Designing a minibinder for a bacterial DUF7710 protein

The target is a bacterial DUF7710 domain-containing protein, possibly just one domain of it.

Target sequence: MPSIHNPDSIWVFHGEAAQFSGGLFSTKVNAEDWITRHQLTGILTRYPLDTGVYDWAIDRQYFQPRKEYQRSPRFIGRFTSASQEHEHYVNGKREGDSDEFSTETGNDVSDQ

Starting binder, a helical minibinder of 73 residues: DFYDEFAEFFIQQMSAAESPRDAEYFFHQLSRNLSPGELAGLIRSVEPNVSSLSPRTRRYFRAFKREFLRRYR

Computed backbone of the complex, before any changes:
Amino acid sequence: MPSIHNPDSIWVFHGEAAQFSGGLFSTKVNAEDWITRHQLTGILTRYPLDTGVYDWAIDRQYFQPRKEYQRSPRFIGRFTSASQEHEHYVNGKREGDSDEFSTETGNDVSDQ
Amino acid sequence: DFYDEFAEFFIQQMSAAESPRDAEYFFHQLSRNLSPGELAGLIRSVEPNVSSLSPRTRRYFRAFKREFLRRYR
């Protein structure tokens, strides 16, 4: 039986340098509408629903515990993943939405 | 010595990243749990062995450092 009305994830917004999340949203569209309406700057991050991020990352092979401390409760409870889906906003606008230079040659930056 | 406990985890995450934007995002994730001093310490833990990282992972580490400097300069 397909689950049509149950989201698999939640979108969580953190404002600039915020310790607390500013909102949790069942859909990205709802989050973006709110971010746009208030002209917010921050990051919107996708979290798995009913699955801890540590377990999610292992299941998706984004993380592999290699040392015993990485299986400890302290590590698991503080875990975050660089592989979670995310969007960056500045003044209500998604960064990269107006990127029109898909093939701009010679705009390569420093060589270091 | 290579890394403290957290530096090893950090390198694994940077190795799994797919773009410099993932590294910038990861900085902001960590900055909610770590003080500026702790973040600086993490960077110092990685720096001595940066040459042993793949070119891709080094690029992501540089993006992470750039975000740190942007935030705390």

The site spans helices, strands and loops. The binder's first helix lies against the target's F63, K67, Y69, F75 and F79, while its second covers the target's H14, I43, T45, H86 and the loop from T80 to A82. All structures and changes in binding here are computed, not measured. Each step makes replacements in the best design so far and is compared with it.

1. Are Q12E, Q13L, F26D and R32L together bad news for binding? Yes, predicted binding suffers. In the starting binder, Q12 and Q13 hydrogen-bond to the target's backbone at Q64 and A82, F26 covers target residues T80 to A82, and R32 rests against target H14. The variant cannot be placed reliably, so its contacts are unknown. Swapping a covering ring for a charged aspartate may be costly, but no replacement can be singled out.

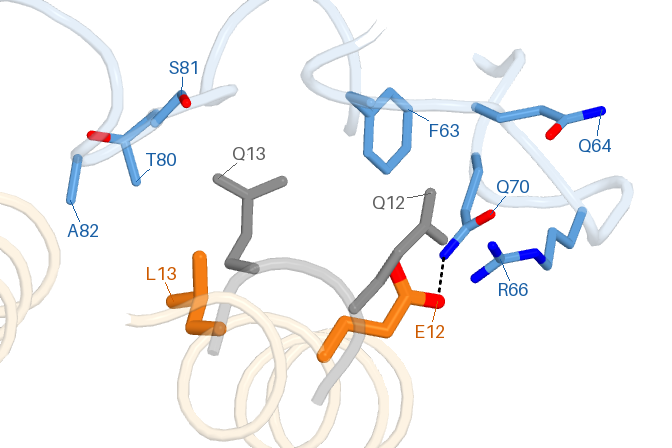
Q12E and Q13L near target F63, Q64 and A82, with old side chains gray, new ones orange and target residues blue. Only one of the repeated predictions is pictured each time, with dashes for its possible hydrogen bonds; the text goes by what most predictions agree on, which may be fewer bonds.

2. With F6W, H28F, R32K and N33R, does binding go up, down or stay flat? Up, in the prediction. W6, in the first helix, reaches target F75 and R78, where phenylalanine had no lasting contact. In the second helix, F28 adds target H14 and E16 to histidine's contact with I43. K32 stays against H14 and gains hydrogen bonds to target A18 and Q19. R33 lies along target R78 and T80 and bonds to the F79 backbone, where asparagine only grazed R78. Broader coverage probably helps, though the credit is shared. All four are carried forward.

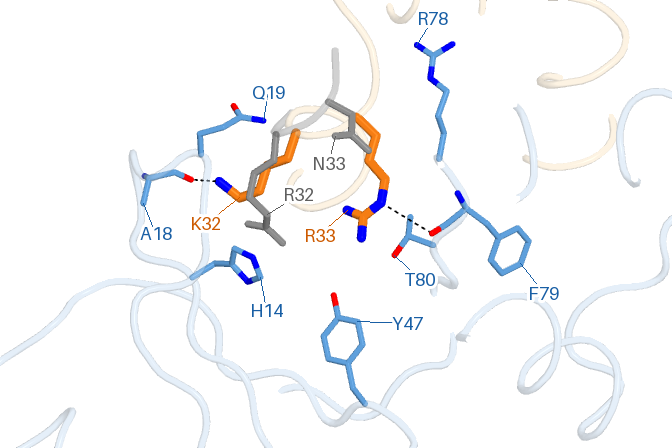
R32K and N33R beside target H14, A18, Q19, R78, F79 and T80.

3. Is this binder improved by Q13E? It appears not; predicted binding hardly changes. The first-helix glutamine hydrogen-bonds to target S81 and the backbone of Y62 and A82, while glutamate keeps only the A82 bond. The lost bonds seem to matter little in this design, and Q13 stays.

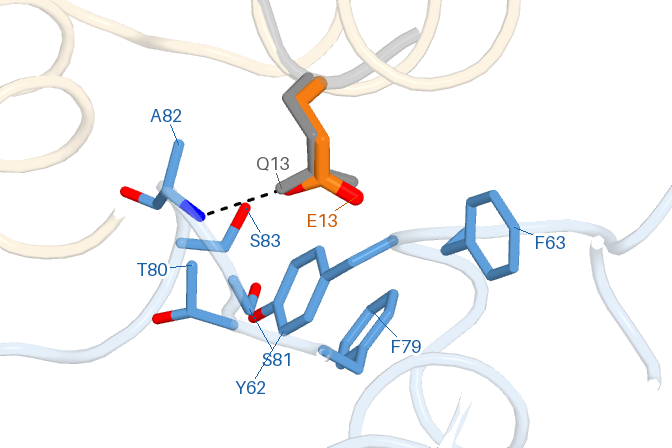
Q13E beside target Y62, S81 and A82.

4. How does the variant with D4E and F28Y stack up against the best design so far? Behind it, as modelled. Binder D4, in the opening loop, only brushes target K67, and E4 finds no regular partner. Y28 stays against target H14 and I43 and hydrogen-bonds to the backbone of H14 and G15, but leaves E16. Its hydroxyl may not repay the cost of shedding water, although D4E could also be responsible.

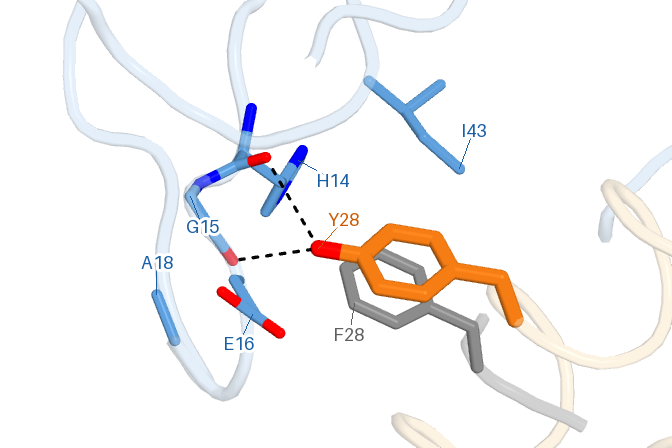
F28Y among target H14, G15, E16 and I43.

5. Does R33L gain or lose affinity for the target? It is predicted to lose affinity. Leucine still touches target R78, but gives up arginine's contact with T80 and the hydrogen bonds to R78 and F79. Binder W6 also slips off target F75 and R78. This loop appears to suit a long side chain with a polar tip better than a shorter, greasy one, so R33 stays.

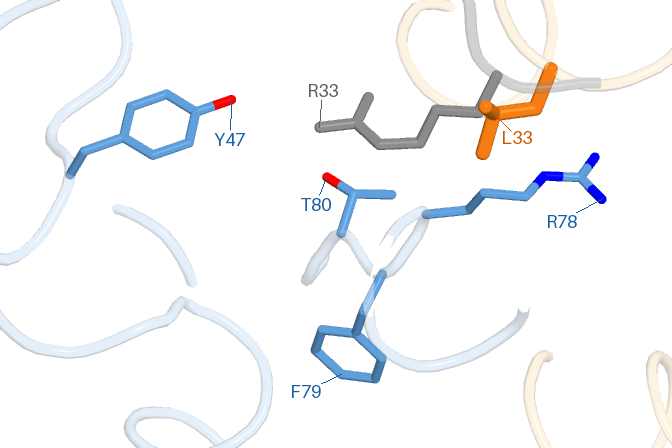
R33L beside target R78, F79 and T80.

6. Is the variant with Q12Y, F28L, R33Q and E38Y a poorer binder? Yes, a far poorer one by prediction. Y12 preserves glutamine's contacts with target F63 and Q64. L28, however, retains only target I43, losing H14 and E16, and Q33 is left with a hydrogen bond to the target's R78 backbone. In the third helix, Y38 forfeits glutamate's salt bridge to R78. The thinner contact at 28 and 33 is a plausible cause, though none of the replacements is isolated.

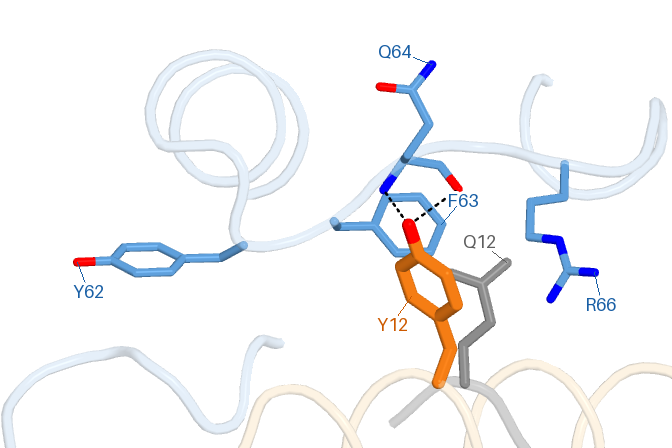
Q12Y beside target Y62, F63, Q64 and R66.

7. Is R33G bad news for binding? Yes, computed binding suffers. Glycine keeps the hydrogen bond from the binder's backbone to target R78, but has no side chain to lie along R78 and T80 or reach F79. It may also loosen the helix. Together with the leucine result, this suggests that the arginine side chain itself is valuable.

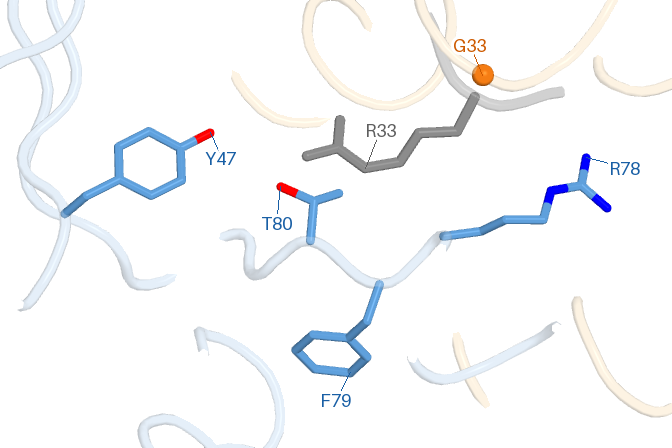
R33G beside target Y47, R78, F79 and T80.

8. Up, down or flat: what does E38R do to binding? Flat, according to the model. The binder's salt bridge with target R78 gives way to two positive charges close together, which should be unfavorable. The contacts do not explain the tolerance; perhaps water screens these charges. E38 is kept, but its bridge looks dispensable.

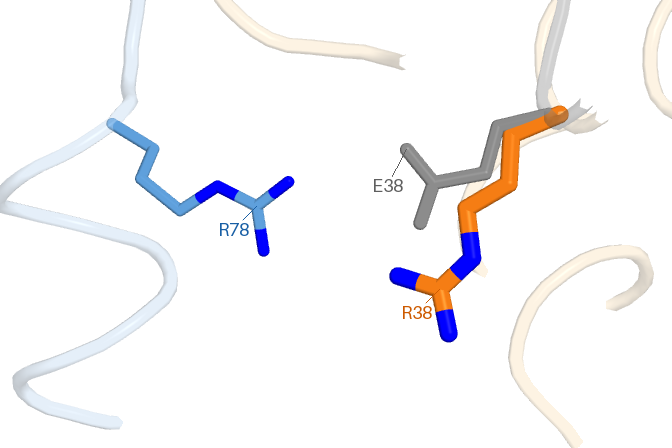
E38R near target R78, with the old binder laid onto the new pose.

9. Does Q29M improve the binder? It appears not; expected binding is much the same. Both side chains rest on target T80 from the second helix, and methionine also reaches target H14. The two are similar in size, which may be what matters here. Q29 remains.

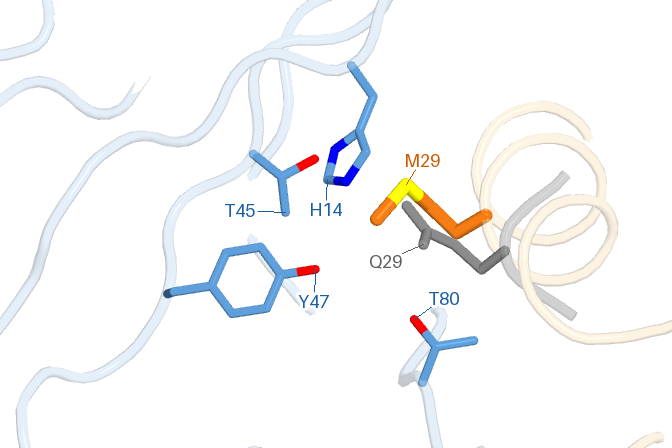
Q29M among target H14, T45, Y47 and T80.

10. How does the variant with A16H and P20D compare with the best design so far? It is predicted to come out ahead. Binder A16 scarcely reaches target S83, whereas H16 leans against target Y62 and hydrogen-bonds to the Q61 backbone, extending the first helix's footprint. Neither proline nor aspartate at 20 holds a contact, though an acid near the start of a helix can stabilize it. H16 is the more visible explanation, but the two are not separated, and both are carried forward.

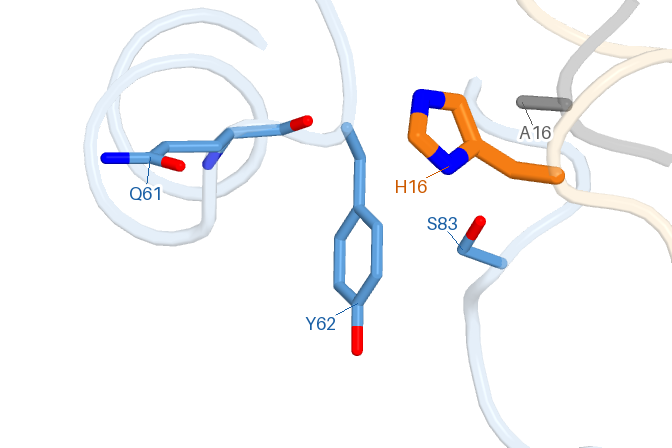
A16H beside target Q61, Y62 and S83.

11. Do H16K, F28V, K32D and R33Y together gain or lose affinity? They lose a great deal of predicted affinity. K16 maintains histidine's contacts with target Q61 and Y62. The small V28 reaches only target I43, abandoning H14 through E16. D32 loses lysine's hold on target H14, A18 and Q19, merely grazing A18, and Y33 hardly meets target R78. The likely trouble is that much of the second helix's grip disappears at once.

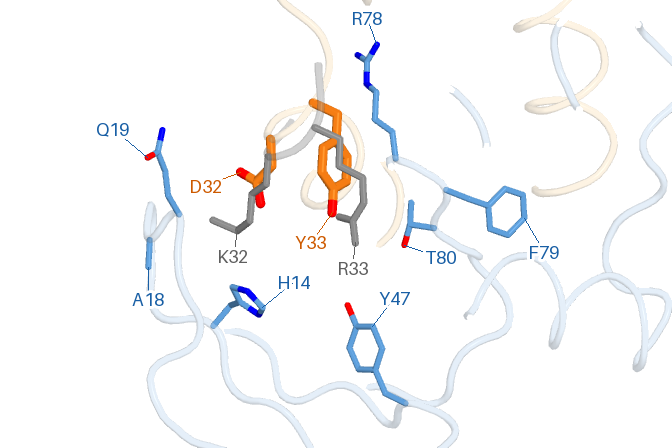
R33Y and K32D near target H14, A18, Q19, R78 and T80.

12. Does E5P make a poorer binder? No, it is predicted to make a better one. Glutamate touches target K67 and Y69 and hydrogen-bonds with Y69 and Q70. Proline keeps just Y69, lying against it and bonding through the binder's backbone. Contacts alone do not explain the gain. Proline often fits well at the start of a helix, as here, and may stiffen the binder in a useful shape. P5 is carried forward.

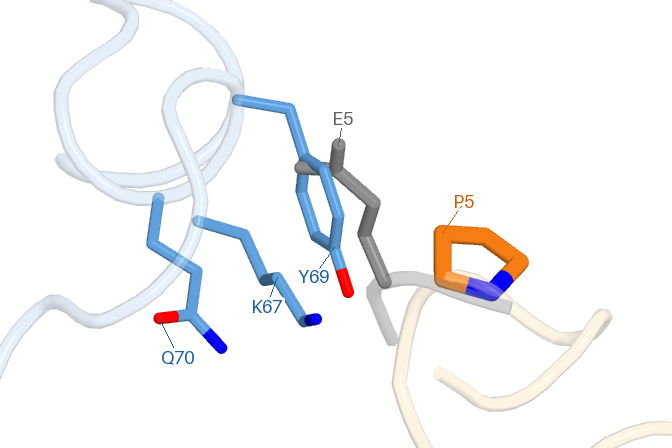
E5P beside target K67, Y69 and Q70.

13. Is Q13E bad news in this design? No, good news: predicted binding rises. Here glutamine bonds only to the target's A82 backbone. Glutamate keeps that bond, nestles against target S81 and hydrogen-bonds to it, while binder F2 and P5 pick up target K67. The same replacement was neutral in step 3, when glutamine already engaged S81 and glutamate did not. Its value seems to depend on the rest of the binder, which now carries P5, H16 and D20. E13 is kept.

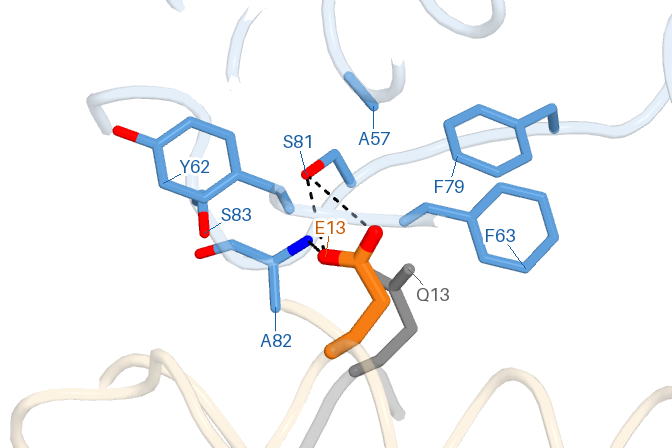
Q13E beside target Y62, S81 and A82.

14. With R21P and F26Y, is binding up, down or flat? Sharply down, in the prediction. P21 loses arginine's contact with target H88, and may disturb the second helix. Y26 stays on target S81 and A82 but loses T80, perhaps because its hydroxyl fits poorly. At the binder's far end, F2 and P5 also let go of target K67. Either replacement, or both, could account for the drop.

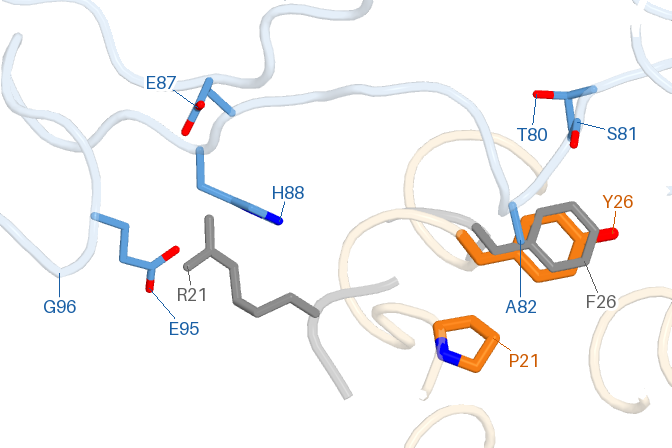
F26Y and R21P near target T80, S81, A82 and H88.

15. Is the binder improved by E13Q, H16Y, R21F and D22T? It appears not; modelled binding worsens greatly. Q13 bonds to target Y62, S81 and A82 but sits less snugly on S81, and it undoes the previous gain at this position. Y16 matches histidine's contacts with target Q61 and Y62. F21 only skims target H88, which arginine lay against, and T22 loses aspartate's hydrogen bond to target H86. Weaker engagement of these two histidines may contribute.

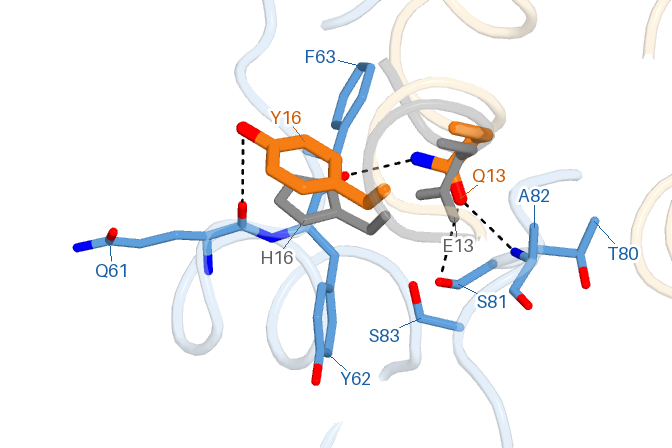
E13Q and H16Y beside target Q61, Y62, S81 and A82.

16. How does Y25A stack up against the best design so far? Roughly level, as computed. Tyrosine spreads over target I43, T45, A82 and H86 and hydrogen-bonds to T45, while alanine touches only H86. Binder R21, D22 and F28 gain contacts with target H88, H86 and G15, respectively, which may compensate. Y25 stays, but a broad contact need not be an essential one.

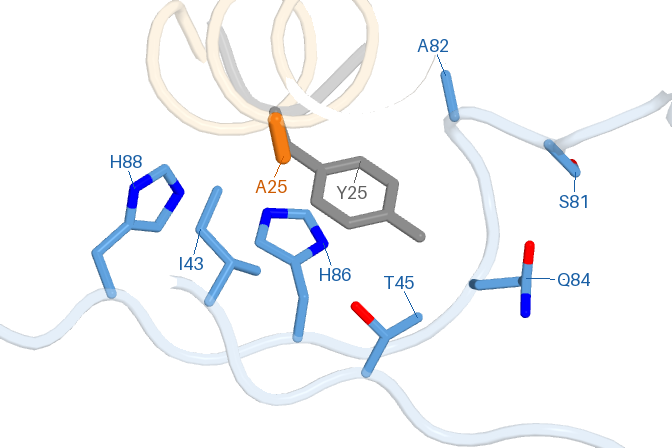
Y25A among target I43, T45, A82 and H86.

The best design overall is the one from step 13. It carries E5P, F6W, Q13E, A16H, P20D, H28F, R32K and N33R, has a confidently modelled interface, and is predicted to bind far better than the start.

Final sequence: DFYDPWAEFFIQEMSHAESDRDAEYFFFQLSKRLSPGELAGLIRSVEPNVSSLSPRTRRYFRAFKREFLRRYR

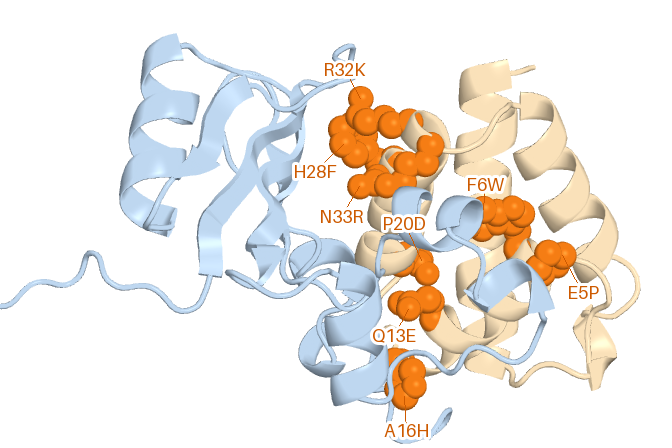
The final complex, with the target pale blue, the binder pale orange and side chains that differ from the start as orange spheres.

The predictions favor two helices sharing the interface. On the first, they favor proline at 5 against target Y69 and, in the final setting, glutamate at 13 bonding to target S81 and A82. Tryptophan at 6 against target F75 and R78, and histidine at 16 beside target Q61 and Y62, both belong to improving combinations. Binder F9 covers the target's F63, F75 and F79, though it is never varied.

On the second helix, the clearest preference is for a long, hydrogen-bonding arginine at 33 along target R78 and T80, where leucine and glycine each lower predicted binding. The favored designs also have phenylalanines at 26 and 28, covering the target's T80 to A82 loop and its H14 and I43, lysine at 32 reaching target A18 and Q19, and R21 and D22 facing target H88 and H86. Smaller side chains at 28, tyrosine at 26 or 28, aspartate at 26 or 32, and losing R21 or D22 look best avoided, although that evidence comes only from combined replacements. Binder positions 25, 29 and 38 appear more forgiving.